# Side-chain changes in a minibinder against a Bacteroidota thioesterase

The target is a thioesterase from Bacteroidota, possibly a single domain of a larger protein. Its binding site is a helical surface where leucines and aromatic rings lie among charged side chains, most of them positive.

Target sequence: MTSTSDTVRLEKFRRDISNPLKLKLFMLRRLPMAYLAGLRIAELTAERATVTVPYKYLTQNPFRSIYFACLSMAAEMASGLLSMMHVQAGSPVSMLVVGLEADFSKKAVGLIRFTSTDGAAIGQAIAESRTTGEGRTVVCTSTGTDAAGDVVAVFRITWSFRAKK

The binder is a helical miniprotein of 77 residues.

Starting sequence: GEEERRERQKLTAAVREVYLASMDLQNDALRALADPNSDYGAFFGLTADELRAYVLERKARITAGYAAFMAVMARLQ

Backbone model:
């Protein structure tokens, strides 16, 4: 069960990282490839996150669409933001991507939005690891849509969480 | 050739856009840190002075890197 202190810390992190200036400084310092790719947060709550990735010179592939690594980065960041928010809300927990699968169904052109809704599952896995001291994994789904609303890619990203001793 | 020159121009424009946006970011950060009520240092786990030093150092490095890039691109024209 999330304590009142955990809820306050979670909401503070959500507000801080949602500030565009703070996010850009964070990316430049900790995730410079995300900064260069122009990743932005379109939505962030305790339960869901939407991260955008634009089509531009630095994100292009040779086929006039977004390089899949840039799509992967945005998809991972959507569930990664949810993971970071829940991790920093309480006692120390390590987090690591241990798996990634993707299906690509349409050329990714323009601004692509990746949405993950796995916040509750992430929060539960982290809470369980804190209680038991054992590692926990969560398969998070990030769905990428274009401006037309069409799905261009679906990522399944496996996060591993382990409470630090 | 003209195709190669055109591609170099596209690269130069992309780098310039990153440079200008990054300089705007550093300047915005310095303005935010001038506010005595700013909590930016706390967000990064840094004092205000530490964050300011980081921002100034990044600004200097980005400026020098862009100048070096432009010197190389000028030699290729």

All structures and binding effects described here are computed, not measured. Each round changes the current lead, meaning the best design so far, and is compared with it.

1. What do p.Leu25Phe and p.Phe43Tyr do to the starting design? Binder Leu25, in helix 1, rests against target Lys24, Leu25 and Tyr35, while binder Phe43, in helix 2, meets target Asp16, Ile17 and Lys22. Result: Computed binding goes down sharply, and the starting design remains the current lead. The variant cannot be placed reliably on the target. Either the larger ring or the added hydroxyl may crowd the interface.

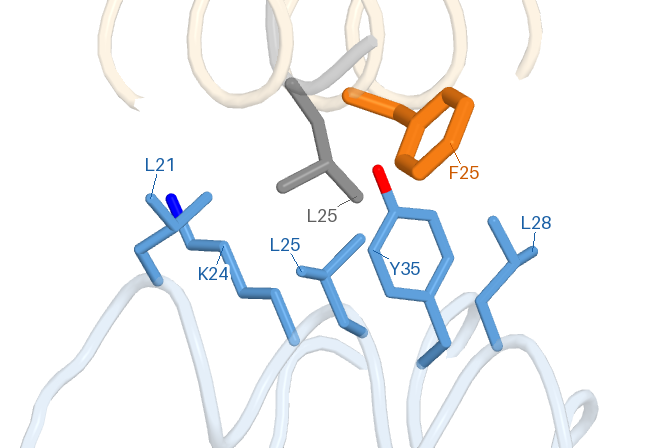
Binder p.Leu25Phe, with the old side chain in gray, the new one in orange, and target Leu21, Lys24, Leu25, Leu28 and Tyr35 in blue. Dashes in these pictures mark polar contacts in a single prediction; the description keeps to bonds found in a majority of the models.

2. What if p.Phe43Tyr is paired with p.Phe44Ile? Next to Phe43, binder Phe44 covers target Leu25 and Phe26. Result: The pair brings a large predicted loss, with no dependable model of the complex. Tyr43 is a suspect because it recurs, but the shorter, branched isoleucine could also leave a hydrophobic patch uncovered.

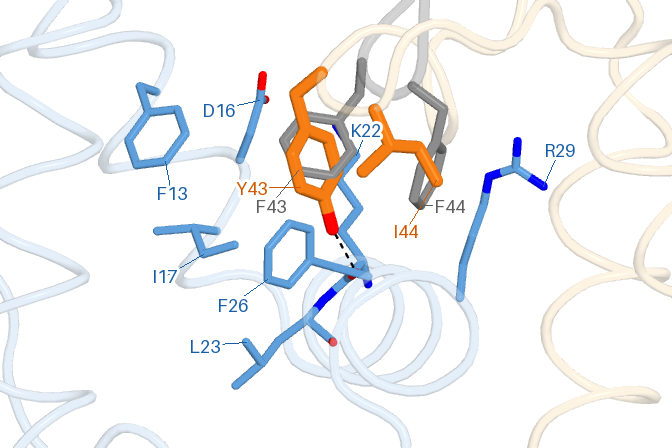
Binder p.Phe43Tyr and p.Phe44Ile near target Asp16, Ile17, Lys22 and Phe26.

3. How does p.Asp39Met fare alone? Binder Asp39, in helix 2, forms salt bridges with target Lys12 and Lys22, although it also lies near the like-charged target Asp16. Result: The variant is predicted to bind far more weakly, and its position is uncertain. Neutral methionine cannot form salt bridges, which suggests that attraction to the lysines outweighs repulsion from Asp16.

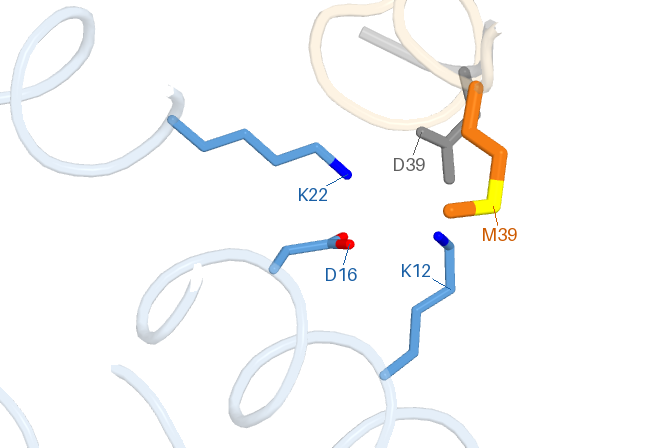
Binder p.Asp39Met, overlaid on the earlier design's pose, with target Lys12, Asp16 and Lys22.

4. What follows from p.Leu46Trp and p.Tyr54Gln? The binder's loop residue Leu46 grazes target Arg29, and Tyr54, in helix 3, lies against that same arginine. Result: The changes are predicted to impair binding severely. No trustworthy arrangement emerges to show whether extra bulk in the loop or loss of the tyrosine ring matters more.

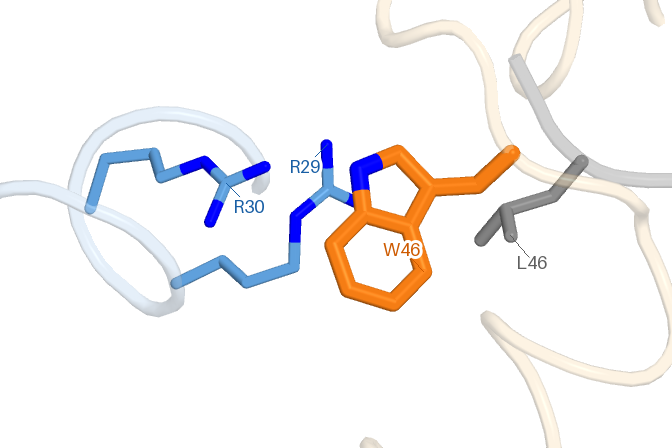
Binder p.Leu46Trp beside target Arg29 and Arg30.

5. How do p.Leu11Met and p.Phe44Pro affect the design? Binder Leu11, in helix 1, touches target Tyr57, and binder Phe44 sits on target Leu25 and Phe26. Result: Computed binding falls steeply, leaving the new contacts unknown. Proline is the likelier cause, since it removes an aromatic ring and tends to disrupt helices, but this round does not isolate it.

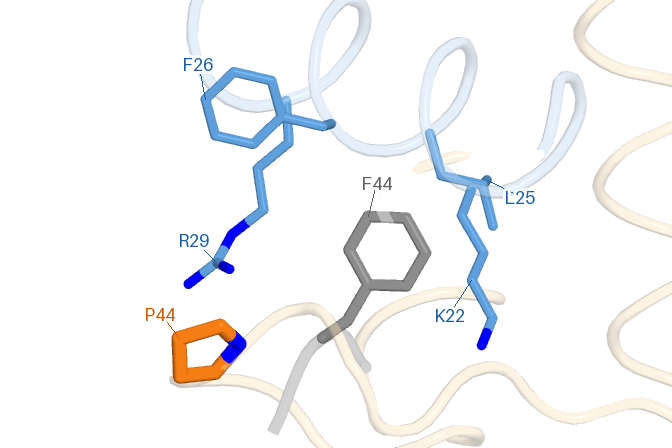
Binder p.Phe44Pro facing target Lys22, Leu25, Phe26 and Arg29.

6. What is the effect of p.Ala21Ile? Binder Ala21, in helix 1, only brushes target Tyr35. Result: The change is predicted to be highly damaging, and the binder has no clear placement. A larger, branched hydrophobic group may fit poorly beside the tyrosine.

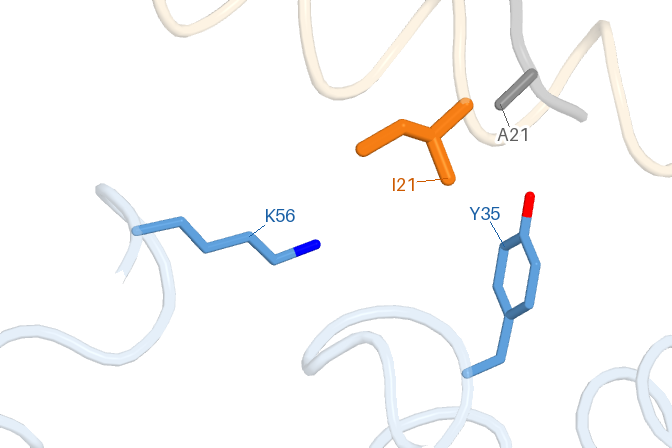
Binder p.Ala21Ile near target Tyr35 and Lys56.

7. What happens with p.Arg58Met? Binder Arg58, in helix 3, has no consistent contact with the target. Result: Computed binding goes up greatly, and this variant becomes the current lead. Met58 also lacks a regular partner here, although binder Phe43 now reaches target Phe13. Direct contacts do not explain the gain; removing a positive charge may ease the approach to a site rich in lysine and arginine.

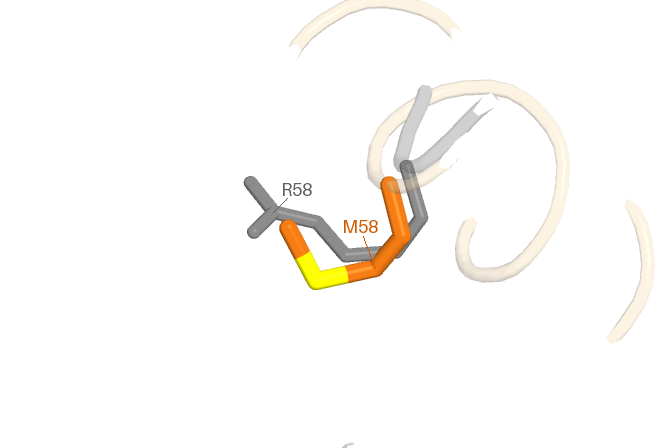
Binder p.Arg58Met, with no target residue close enough to be drawn.

8. How does the current lead respond to p.Asp39Gln and p.Phe43Lys? Binder Asp39 pairs with target Lys12 and Lys22, while binder Phe43 nestles among target Phe13, Asp16, Ile17 and Lys22. Result: A large predicted loss follows, without a credible bound structure. Removing an acid and replacing a ring with a positive charge could both be costly near target lysines.

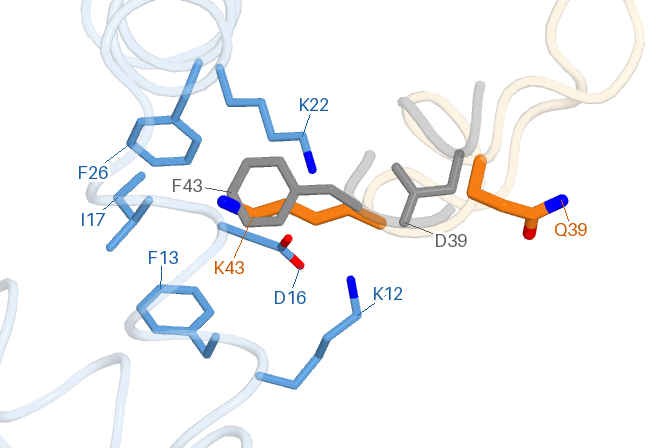
Binder p.Asp39Gln and p.Phe43Lys, overlaid on the earlier design's pose, near target Lys12, Phe13, Asp16 and Lys22.

9. What does p.Ala29Leu do? Binder Ala29, in helix 1, sets its methyl group against target Leu25. Result: The variant is predicted to bind much more weakly. Its geometry is unresolved, but alanine may already fill the available space, so that leucine pushes the surfaces apart.

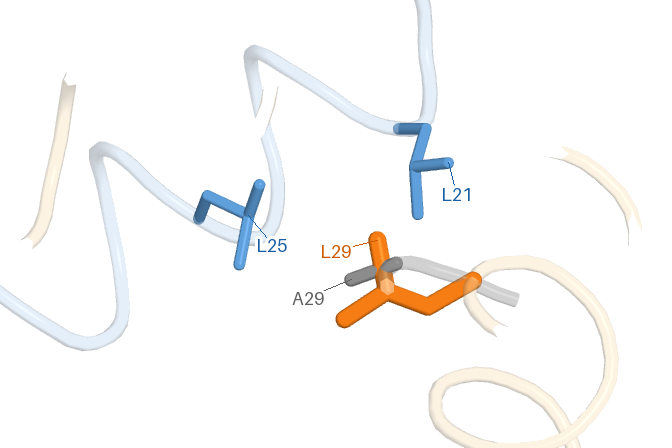
Binder p.Ala29Leu opposite target Leu21 and Leu25.

10. What comes of p.Leu11Lys? Binder Leu11 leans on target Tyr57. Result: This change is predicted to impair binding strongly, and no reliable contacts can be assigned. A flexible, charged lysine probably makes a poorer partner for this ring than compact leucine, and it adds positive charge against an already positive site.

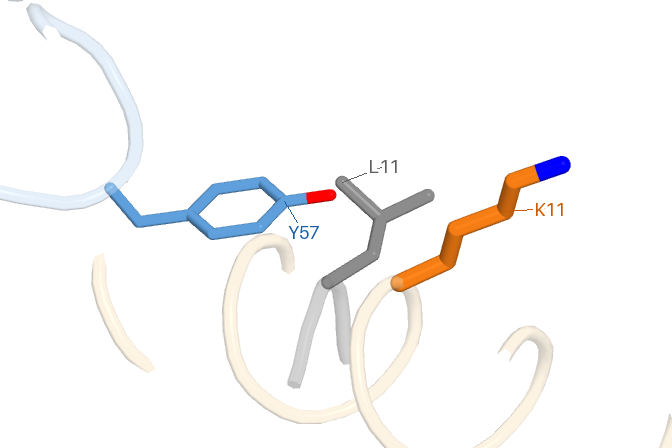
Binder p.Leu11Lys next to target Tyr57.

11. How do p.Glu7Tyr and p.Phe43Asp act together? Binder Glu7, in helix 1, skims target Tyr57, and binder Phe43 contacts target Phe13, Asp16, Ile17 and Lys22. Result: Computed binding goes far down, with the binder's location in doubt. Aspartate would give up the ring's packing and could repel target Asp16, though Tyr7 may contribute too.

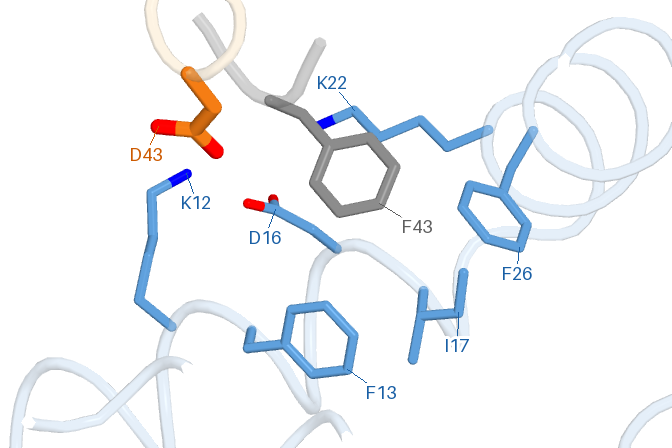
Binder p.Phe43Asp, overlaid on the earlier design's pose, with target Phe13, Asp16, Ile17 and Lys22.

12. What about p.Ala21Leu? Binder Ala21 makes only glancing contact with target Tyr35. Result: The predicted loss is large, and the complex is poorly defined. Leucine suits helices better than isoleucine does, so their shared outcome points toward unwelcome hydrophobic bulk more than helix strain.

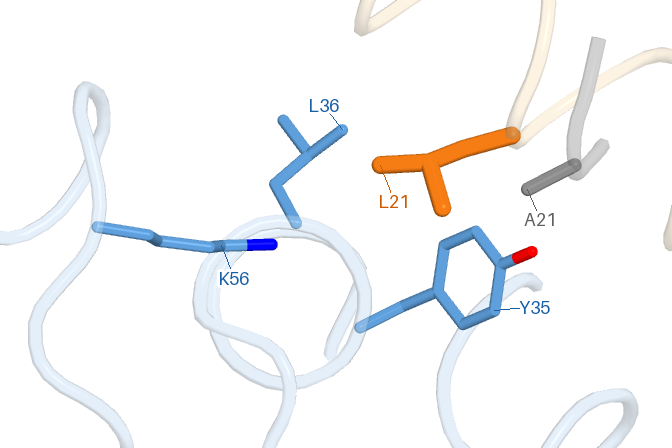
Binder p.Ala21Leu near target Tyr35, Leu36 and Lys56.

13. Where do p.Phe43Met and p.Leu46Ala take the design? Binder Phe43 occupies the patch around target Ile17 and Lys22, while binder Leu46 just reaches target Arg29. Result: The combination is predicted to be very damaging, and it yields no convincing binding mode. Methionine may be unable to stand in for a flat ring, or the trimmed loop may support helix 2 less well.

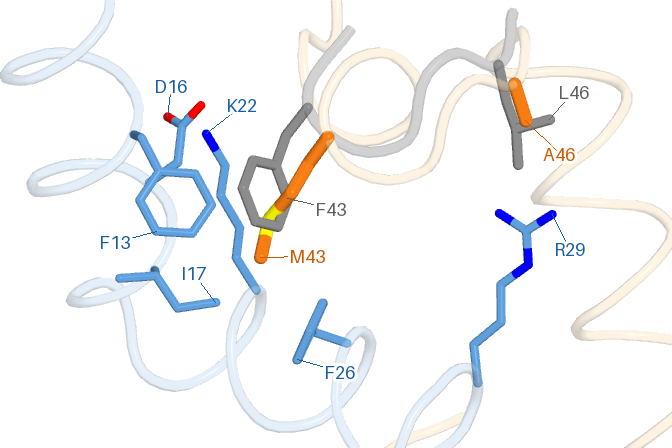
Binder p.Phe43Met and p.Leu46Ala with target Phe13, Ile17, Lys22, Phe26 and Arg29.

14. What is the outcome of p.Ala14Tyr with p.Phe43Val? Binder Ala14, in helix 1, abuts target Tyr57, and binder Phe43 meets target Phe13, Asp16, Ile17 and Lys22. Result: Computed binding drops heavily, and the model is too uncertain to read. Valine may be too short for its patch, tyrosine too large for its space, or both.

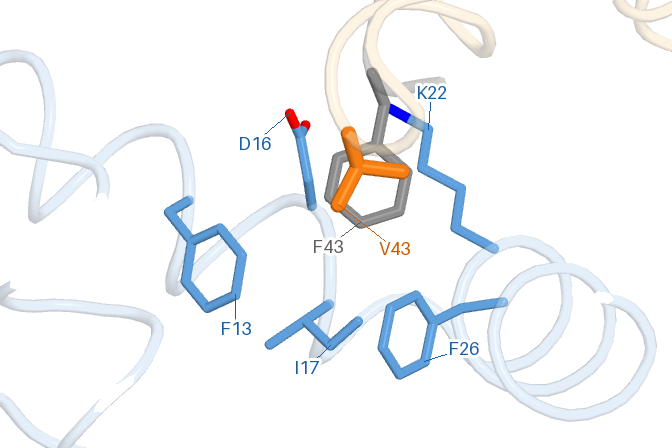
Binder p.Phe43Val among target Phe13, Asp16, Ile17, Lys22 and Phe26.

15. How do p.Lys10Gly and p.Ala14Met compare with the current lead? Binder Lys10 and Ala14 both lie against target Tyr57. Result: The variant is predicted to bind more weakly and is set aside. Met14 touches target Tyr57 and Leu58, but Gly10 has no lasting contact, binder Leu11 leaves target Tyr57, and binder Leu25 loses target Leu21. The added reach apparently fails to repay the lost packing, and glycine may also loosen the helix.

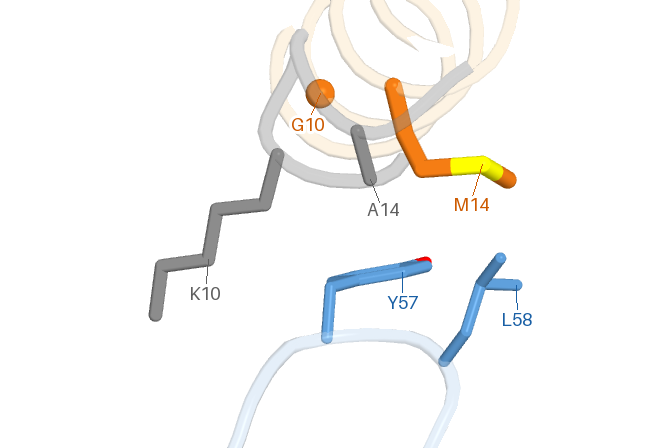
Binder p.Ala14Met and p.Lys10Gly beside target Tyr57 and Leu58.

16. What do p.Tyr40Leu and p.Tyr54Glu bring? In the current lead, Tyr40 of helix 2 hydrogen-bonds to target Asn19 and touches target Leu21 and Lys22, while binder Tyr54 rests on target Arg29. Result: The predicted gain is large, and both changes join Met58 in the current lead. Leu40 fits against target Lys22 and Leu25, and Glu54 forms a salt bridge with target Arg29. Binder Ser22 now lies against target Tyr35, their hydrogen bond running through the backbone. Binder Leu25 trades target Leu25 for Leu28, and binder Phe44 loses target Lys22. Closer hydrophobic fit and charge pairing are both plausible causes, and this round cannot separate them.

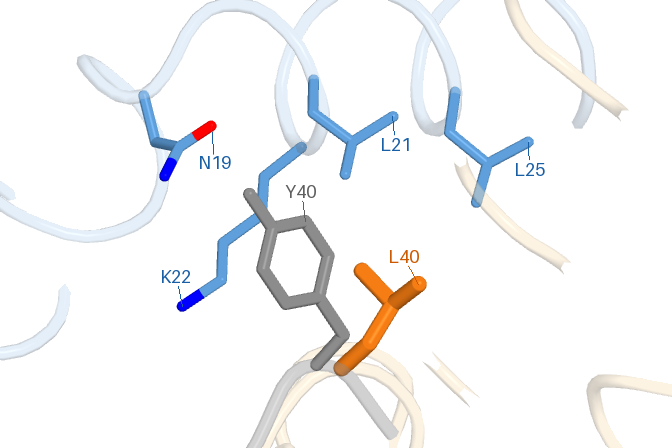
Binder p.Tyr40Leu with target Asn19, Leu21, Lys22 and Leu25.

17. How does the design fare with p.Ala21Asp and p.Gln26Leu? In binder helix 1, Ala21 grazes target Tyr35 and Gln26 contacts target Leu28. Result: The variant is predicted to bind more tightly and becomes the current lead. Asp21 still scarcely meets Tyr35, and Leu26 keeps the Leu28 contact. Binder Ser22 regains its earlier hydrogen bond to target Tyr35 but stops packing against it, and binder Ile62 loses target Leu28. Leucine plausibly suits its hydrophobic neighbor better than glutamine does, while aspartate adds negative charge without the greasy bulk of isoleucine or leucine. Neither change can be credited alone.

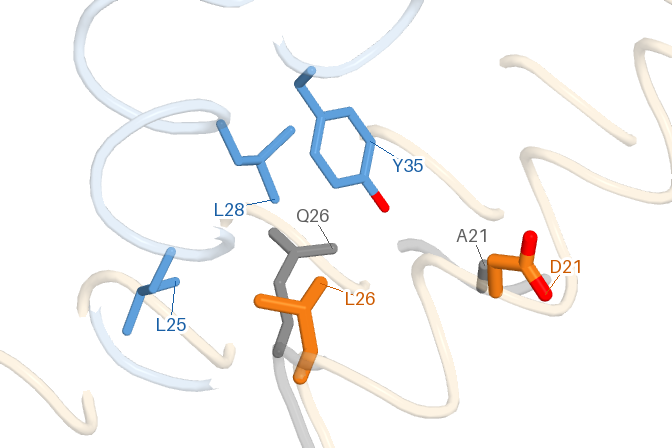
Binder p.Gln26Leu and p.Ala21Asp near target Leu25, Leu28 and Tyr35.

18. What follows from p.Glu54Val and p.Met70Arg? In binder helix 3, Glu54 forms a salt bridge with target Arg29, and Met70 has no regular target partner. Result: Computed binding is essentially unchanged, and the current lead is kept. Val54 only brushes Arg29, and Arg70 finds no consistent contact. Binder Leu25 loses target Leu21, and binder Phe44 loses target Arg29. The salt bridge therefore seems dispensable, hinting that Leu40 matters more in round 16, although the change at position 70 clouds that inference.

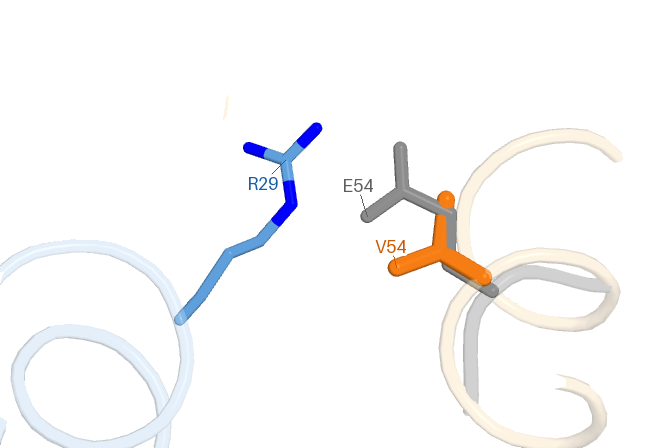
Binder p.Glu54Val opposite target Arg29.

The best design overall comes from round 17 and is predicted to bind far more tightly than the start. It carries p.Ala21Asp, p.Gln26Leu, p.Tyr40Leu, p.Tyr54Glu and p.Arg58Met, and its interface is modelled with confidence.

Final sequence: GEEERRERQKLTAAVREVYLDSMDLLNDALRALADPNSDLGAFFGLTADELRAEVLEMKARITAGYAAFMAVMARLQ

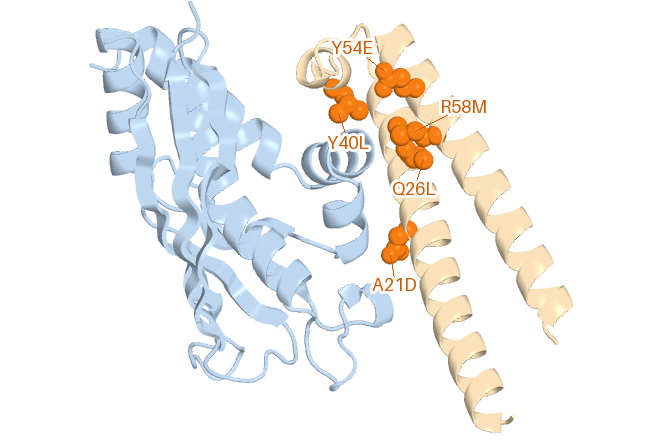
The whole final complex, with the target in pale blue, the binder in pale orange, and side chains that differ from the start as orange spheres.

What does this target want from a binder? Along helix 1, the predictions favor a largely hydrophobic face. Binder Lys10, Leu11 and Ala14 gather around target Tyr57, binder Val18 meets target Leu36, and binder Ser22 hydrogen-bonds to target Tyr35. Binder Leu25 covers target Leu21, Lys24 and Tyr35, while binder Leu26 takes target Leu28.

On helix 2, they favor an acid at position 39 for target Lys12 and Lys22, and leucine at 40 for target Lys22 and Leu25. They also favor keeping binder Phe43 against target Asp16 and Lys22, and binder Phe44 against target Leu25, Phe26 and Arg29, although neither ring is ever changed alone. On helix 3, methionine is preferred to arginine at 58, where it touches target Leu28 and Arg29 in the final model. Binder Leu51 adds packing against target Leu25, and position 54 appears to accept glutamate or valine.

The predictions argue against larger hydrophobic side chains at binder positions 21 and 29, lysine at 11, and removal of the charge at 39. With less certainty, they also disfavor glycine or proline within the contacting helices. Overall, they favor closely fitted nonpolar side chains, bordered by charges that complement a positive site.